Side-chain swaps in a nanobody against a recombinase

The target is a resolvase/invertase-type recombinase catalytic domain-containing protein from Streptomycetaceae.

Target sequence: MNHKTSVAYGYMRVFCDVTSQQVLAMEARIHRFAQVERLQLVSIYNEFVNGDQSVFNDLVTEVKRASAEVVIVPSLRHFSRNGLLQSLMLSRLEDAAGVEVLTLKEDGADREVPQ

Starting nanobody, numbered sequentially along the chain: EVQLQASGGGLVQAGGSLRLSCAASGRTFSKYGVAWFRQAPGKEREFVTAISAKGRFTSYTDSVKGRFTISRDNAKNTVYLEMNSLKPEDTAVYYCATNRVFNYEYYSRPEEYDYWGQGTQVTVSS

Predicted structure:
């Protein structure tokens, strides 16, 4: 019986005040997740321009081409801070290849009281 | 909006088995992560198990590992919790909860779930 390793991609937005060390730490968390879950992590797509989606659009194309199964993001704010846009971006990934989108720990979020 | 209904609870002797179901209406469940929590009288709600939207990722609290199995049938829009070798300490109201995106590191926190079902009572007699 042949088993294929599930193909995964990462996506993260590099916010303007995030240091190189913080970016590397988050990438290391994505790599560690993929290793633990025995996923073939092909690449982590980084979006640098605030409000831009050009790298995300490239990710959607690549996810479809590769028939990827998993996309890992640090948290949904890496898509957008706008909830409607978050939902649309999630749907675009899921519709492209039936991917399962997963989040990790949301950095700096101590949510004591809901908004 | 997702409306959840948990069912399948009841009274069972220690060592027995039950199967809980969590069914959704109004939206397809296949894009949602699901977790089971339980709350015994006088205790805080505690995490039991969770499953990601496609079932690739599952987790269990230590006290139920090997005895409970979470599964899903997305064609039937239903998540199941099979509980075997039940113990009196498993007595609780069991709640299913769902979120749009499965959080791999925070799946055990109730705050990560947007929609909650009504609970179903599980009582395990000694």

All structures and binding effects here come from computation rather than measurement.

The binder's Glu105, in CDR3, forms a salt bridge with target Arg29 and rests against target Leu104 and Lys105. What does Glu105Gln do? Computed binding goes down, and the starting design remains the incumbent, the best so far. The variant has no reliable pose to inspect, but glutamine keeps the size and drops the charge, so the salt bridge probably matters in this background.

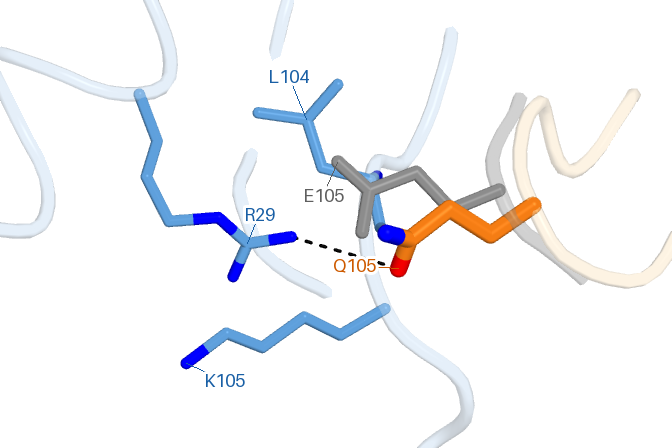
Glu105Gln is shown with the old side chain in gray, the new one in orange, and target Arg29, Leu104 and Lys105 in blue. These views use one predicted model apiece and draw its polar contacts as dashes; only those that persist from model to model count as bonds in the text.

Next door, binder Tyr104 touches target Phe33, Glu37 and Leu104, hydrogen-bonds to Glu37, and pairs its backbone with that of target Thr103. How does Tyr104Pro fare? Predicted affinity is lower. Proline touches target Phe33 and Leu102, but the hydrogen bonds are gone. It has no backbone NH and restricts the loop's shape, which likely spoils the pairing with the target's strand.

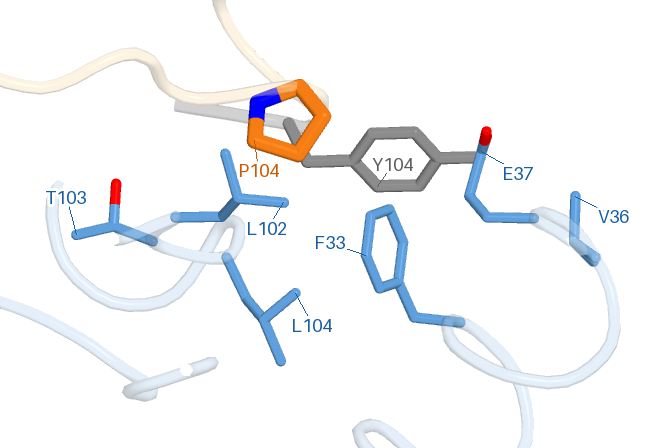
Tyr104Pro is shown among target Phe33, Glu37, Leu102, Thr103 and Leu104.

Gly55, in the binder's CDR2, only grazes target Glu100. What follows from Gly55His? Computed binding goes down sharply, and the nanobody cannot be placed with confidence. The contacts do not explain this, though the loop may need a backbone turn that glycine makes easily.

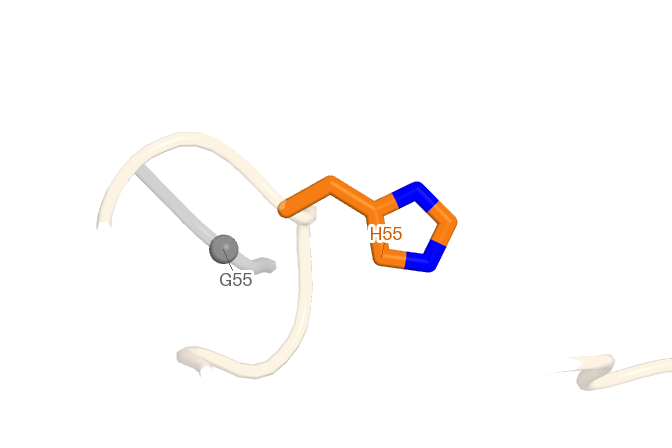
Gly55His is shown with no target residue near enough to draw.

The next trial combines Ser52Tyr and Lys54Tyr in CDR2 with Asn103Leu and Tyr104Arg in CDR3. Binder Ser52 and Lys54 hydrogen-bond to target Glu100, Lys54 also to the backbone of target Gly98, and binder Asn103 to target Thr103, while Tyr104 lies against target Phe33, Glu37 and Leu104. What is the joint effect? Predicted affinity is much lower, with no dependable pose. Crowding and lost hydrogen bonds are both plausible, but no single swap can be blamed.

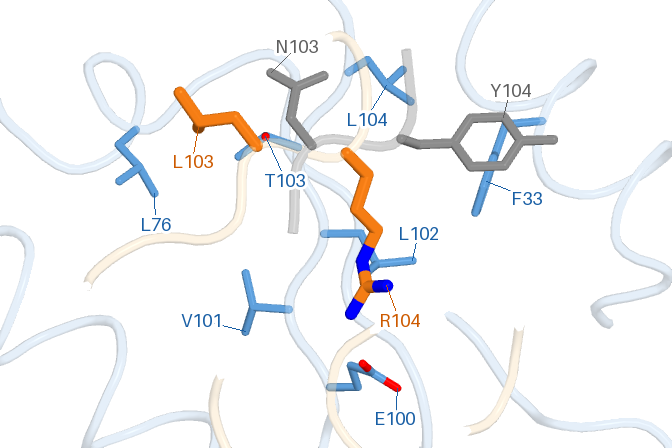
Tyr104Arg and Asn103Leu are laid onto the earlier design's pose, near target Phe33, Leu102, Thr103 and Leu104.

In CDR2, the ring of binder Phe57 sits against target Phe33, Glu37 and Leu102. What happens with Phe57Gln? Computed binding goes down a long way, and the pose is uncertain. A polar amide is probably a poor cover for this largely hydrophobic patch.

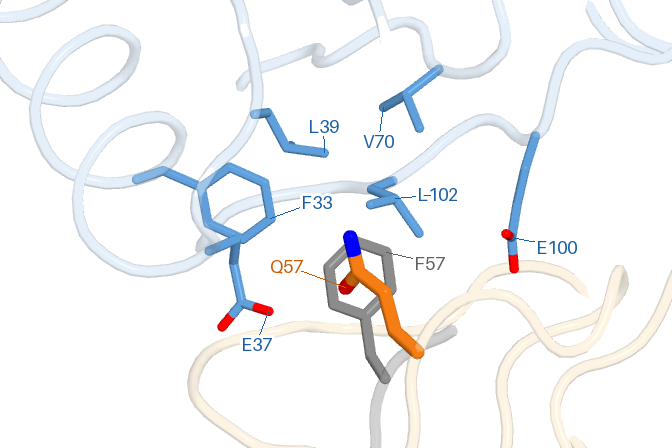
Phe57Gln is shown beside target Phe33, Glu37, Leu39 and Leu102.

Lys31, in the binder's CDR1, forms salt bridges with Glu94 and Asp95 on a target helix. What does Lys31Arg do? Predicted affinity is higher, and this variant becomes the incumbent. Arginine keeps the salt bridges and also lies against Glu94. Its broad, flat guanidinium group likely fits the neighboring acids better than lysine's compact amine.

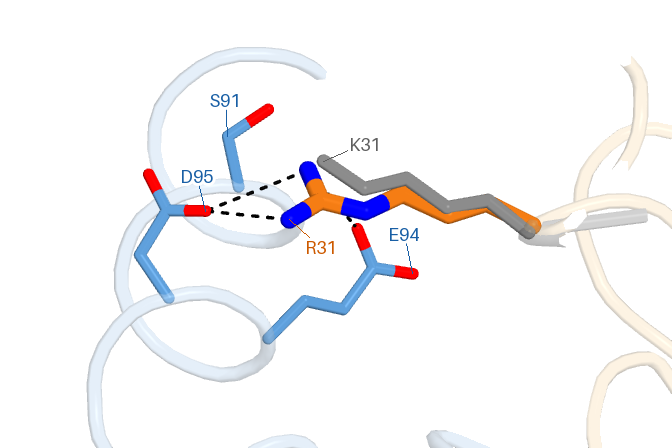
Lys31Arg is shown with target Ser91, Glu94 and Asp95.

Binder Ser52 hydrogen-bonds to target Glu100. How does Ser52Asn compare with the incumbent? Computed binding goes down steeply, leaving no trustworthy pose. Asparagine can also form hydrogen bonds, so the difficulty may lie in fitting a longer side chain among the loops as they stand in this design.

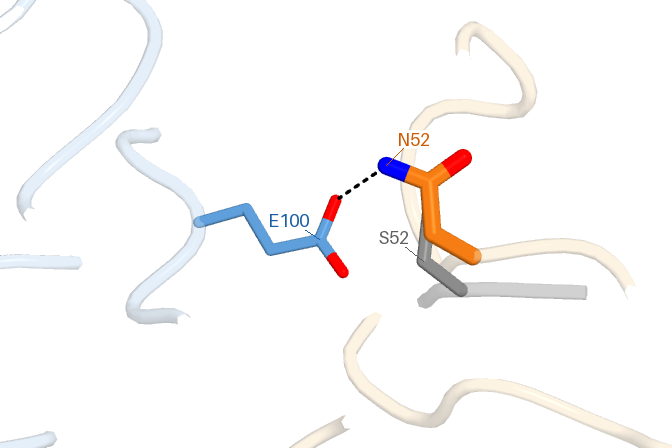
Ser52Asn is shown next to target Glu100.

Binder Tyr104 still contacts target Phe33, Glu37 and Leu104, along with the backbone of Thr103. What comes of Tyr104Val? Predicted affinity is about the same, so the incumbent keeps its tyrosine. Valine gives up the Glu37 hydrogen bond but touches target Phe33, Leu102 and Leu104 and preserves the backbone pairing, while binder Asn103 gains a hydrogen bond to the backbone of target Leu104. Set beside proline, this suggests that the pairing matters more than the aromatic ring.

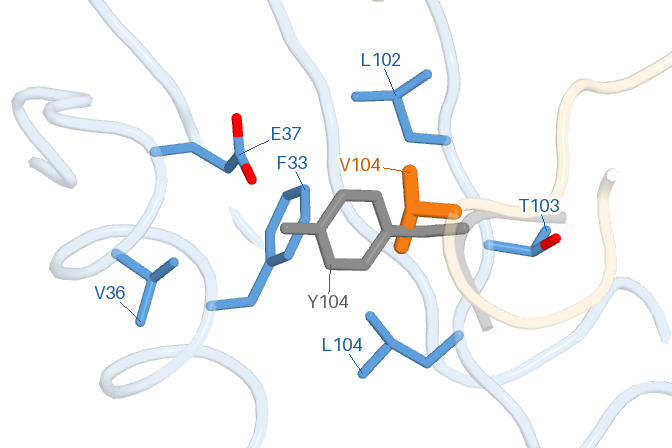
Tyr104Val is shown among target Phe33, Glu37, Leu102, Thr103 and Leu104.

And what of Ser52His, which replaces the binder hydroxyl bonded to target Glu100 with a ring? Predicted affinity is far lower. No clear pose emerges, but the imidazole may be too bulky this close to the target's strand.

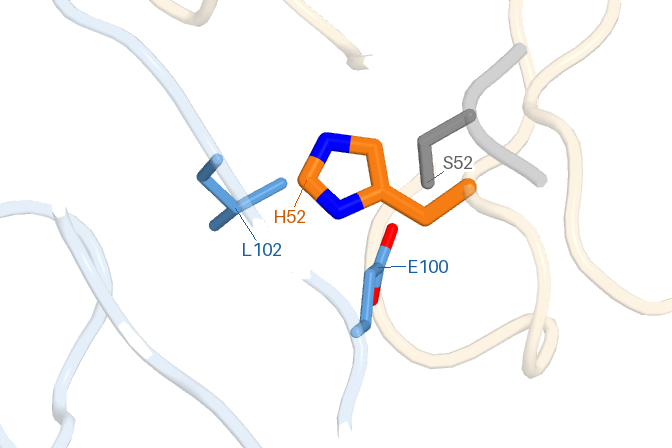
Ser52His is shown with target Glu100 and Leu102.

Another trial joins Phe57Tyr, Arg100Lys, Asn103Arg and Tyr106Ser. Binder Phe57 touches target Phe33, Glu37, Val70 and Leu102. In CDR3, Arg100 meets target Leu90 and forms a salt bridge with Glu94, Asn103 contacts target Thr103 and Lys105, and Tyr106 leans on target Lys105 and Glu106. How does the set fare? Computed binding goes down heavily, and the new contacts cannot be read reliably. Several contact points change at once, so the cause stays unresolved.

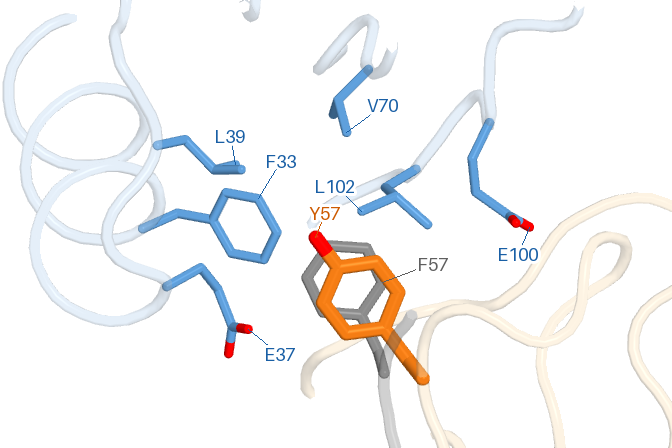
Phe57Tyr is shown near target Phe33, Glu37, Val70 and Leu102.

Glu111, further along the binder's CDR3, has no lasting contact with the target. What does Glu111Lys do? Computed binding goes up, and Lys111 joins Arg31 in the incumbent. The lysine forms a salt bridge with target Glu106, as binder Arg109 now does too, and binder Asn103 gains a hydrogen bond to the backbone of target Lys105. Reversing the charge probably turns repulsion into attraction and draws this stretch of the target toward CDR3.

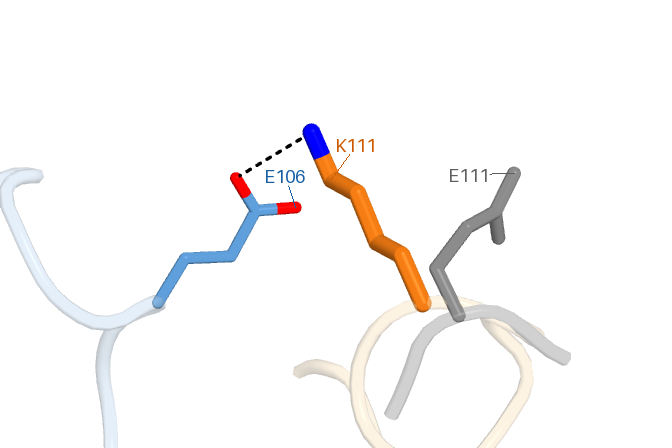
Glu111Lys is shown with target Glu106.

Binder Gly55 brushes target Glu100, and binder Phe57 covers target Phe33, Glu37 and Leu102. The binder's Val101 nestles among target Leu76, Leu90, Val101, Leu102 and Thr103, and its Asn103 hydrogen-bonds to target Thr103 and Lys105. What happens under Gly55Lys, Phe57Ile, Val101Asn and Asn103Ser together? Predicted affinity is much lower, without a settled pose. Burying asparagine in a hydrophobic hollow could be costly, although this trial does not separate that from the other swaps.

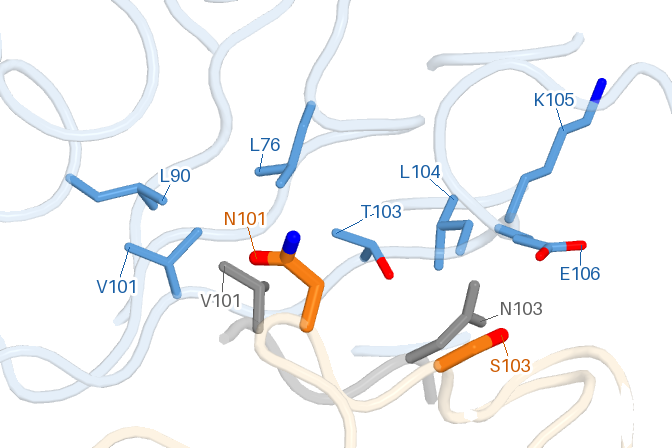
Val101Asn and Asn103Ser are shown with target Leu76, Leu90, Val101, Thr103 and Lys105.

Now take Ser52Asn, Asn99Gln, Tyr104Val and Glu105Gln. In the binder, Ser52 bonds to target Glu100, Asn99 in CDR3 has no steady partner, Tyr104 contacts target Phe33, Glu37, Thr103 and Leu104, and Glu105 pairs with target Arg29 and touches Leu104. What is their combined effect? Predicted affinity is higher, and all four swaps pass into the incumbent.

Asn52 hydrogen-bonds to target Glu100 and rests against it. Val104 touches target Phe33, Leu102 and Leu104 with its backbone pairing intact, Gln105 hydrogen-bonds to target Arg29, and Gln99 has no steady partner either. Tried singly in earlier designs, Asn52 and Gln105 are unfavorable and Val104 is neutral. The loops may settle differently when these come together, or Gln99 or the inherited Lys111 may change what they tolerate; the contacts do not decide the matter.

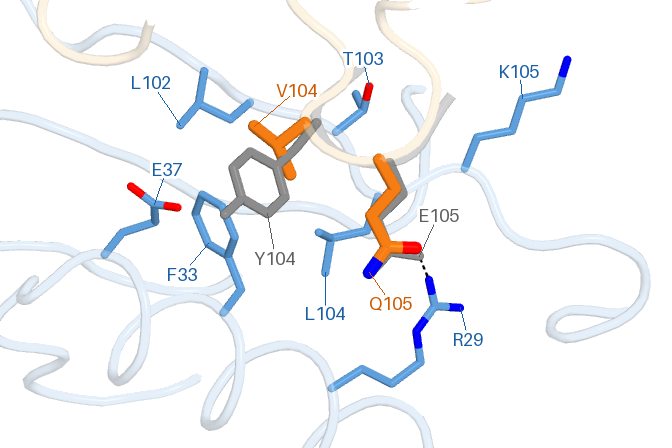
Tyr104Val and Glu105Gln are shown with target Arg29, Phe33, Glu37, Leu102, Thr103 and Leu104.

Binder Arg56, in CDR2, hydrogen-bonds to target Ser6 and the backbone of Glu37 and Arg38, and touches Leu39. Binder Phe57 and Val104 share the patch around target Phe33 and Leu102, while binder Arg100 meets target Leu90 and Glu94. What results from Arg56Lys, Phe57Tyr, Arg100Asn and Val104Ala? Computed binding goes down markedly, and no pose is convincing. Losing the arginines' polar contacts, adding a hydroxyl at the patch and shrinking the valine could each contribute.

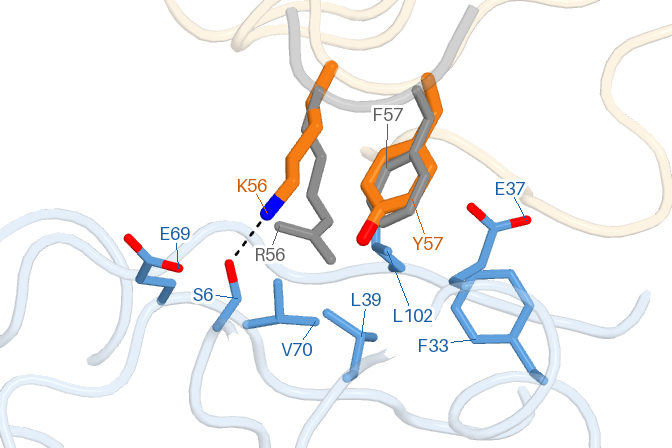
Phe57Tyr and Arg56Lys are shown with target Ser6, Phe33, Glu37, Leu39 and Leu102.

The backbone of binder Ala53 hydrogen-bonds to target Glu100, and binder Arg56 reaches target Ser6 and Glu37 through Leu39. Binder Val101 occupies the hollow by target Leu76 and Leu90, and binder Val104 lies on target Phe33, Leu102 and Leu104. How do Ala53Tyr, Arg56Gln, Val101Leu and Val104Ile fare together? Predicted affinity is far lower, and the binder's placement is uncertain. Three swaps add bulk at contact positions, so crowding is a reasonable guess, though losing the arginine may matter too.

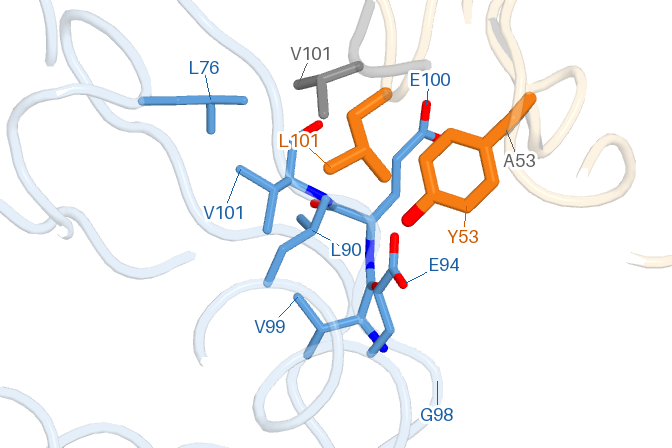
Val101Leu and Ala53Tyr are laid onto the earlier design's pose, near target Leu76, Leu90, Glu94, Glu100 and Val101.

Binder Val104 touches target Phe33, Leu102 and Leu104 and pairs with the backbone of Thr103. What does Val104Tyr, restoring the starting residue, do? Computed binding goes down by a wide margin. Tyrosine keeps the pairing and touches target Phe33 and Glu37, but leaves Leu102 and Leu104. Binder Arg100 also loses its contact with target Leu90, and binder Asn103 its hydrogen bond to target Thr103. Since tyrosine and valine are about equal in an earlier design, the intervening swaps probably favor a loop arrangement that the large ring disturbs.

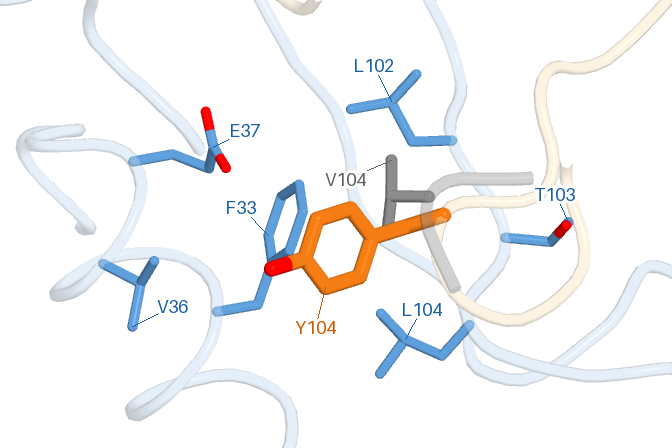
Val104Tyr is shown among target Phe33, Glu37, Leu102, Thr103 and Leu104.

The best design overall carries Lys31Arg, Ser52Asn, Asn99Gln, Tyr104Val, Glu105Gln and Glu111Lys. Its predicted affinity is much higher than that of the start, and its interface is modelled with confidence.

Final sequence: EVQLQASGGGLVQAGGSLRLSCAASGRTFSRYGVAWFRQAPGKEREFVTAINAKGRFTSYTDSVKGRFTISRDNAKNTVYLEMNSLKPEDTAVYYCATQRVFNVQYYSRPKEYDYWGQGTQVTVSS

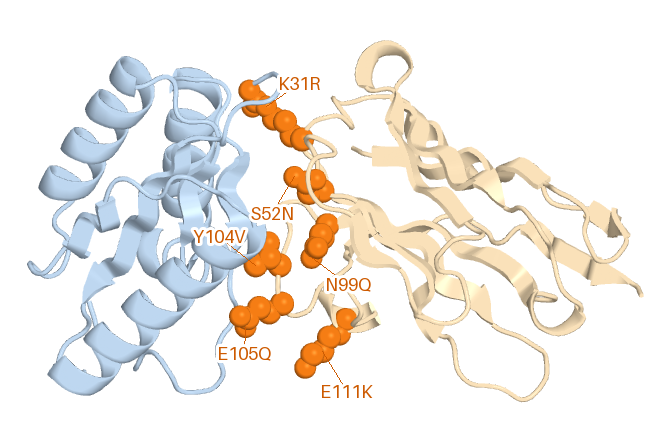
The whole final complex is shown with the target in pale blue, the binder in pale orange, and side chains that differ from the start as orange spheres.

The predictions favor a binder that follows the target's strand from Glu100 to Thr103, with backbone hydrogen bonds from binder Ala53, Lys54, Phe102 and Val104 and side-chain bonds from binder Asn52 and Asn103. Around that strand they favor hydrophobic binder residues: Val101 by target Leu76 and Leu90, and Phe57 and Val104 over target Phe33 and Leu102. Positive charge suits the acidic rim, with binder Arg31 facing target Glu94 and Asp95, binder Arg100 facing Glu94, and binder Lys111 near target Glu106, although that last salt bridge is not among the final design's contacts. Binder Arg56 and Gln105 add hydrogen bonds to target Ser6 and Arg29, respectively.

In the binder, the predictions disfavor histidine at 52 or 55, glutamine at 57, proline at 104 and, in the final background, tyrosine at 104. They favor keeping Asn52, Gln99, Val104 and Gln105 as a set, since a swap's computed effect on this target can depend strongly on the residues that accompany it.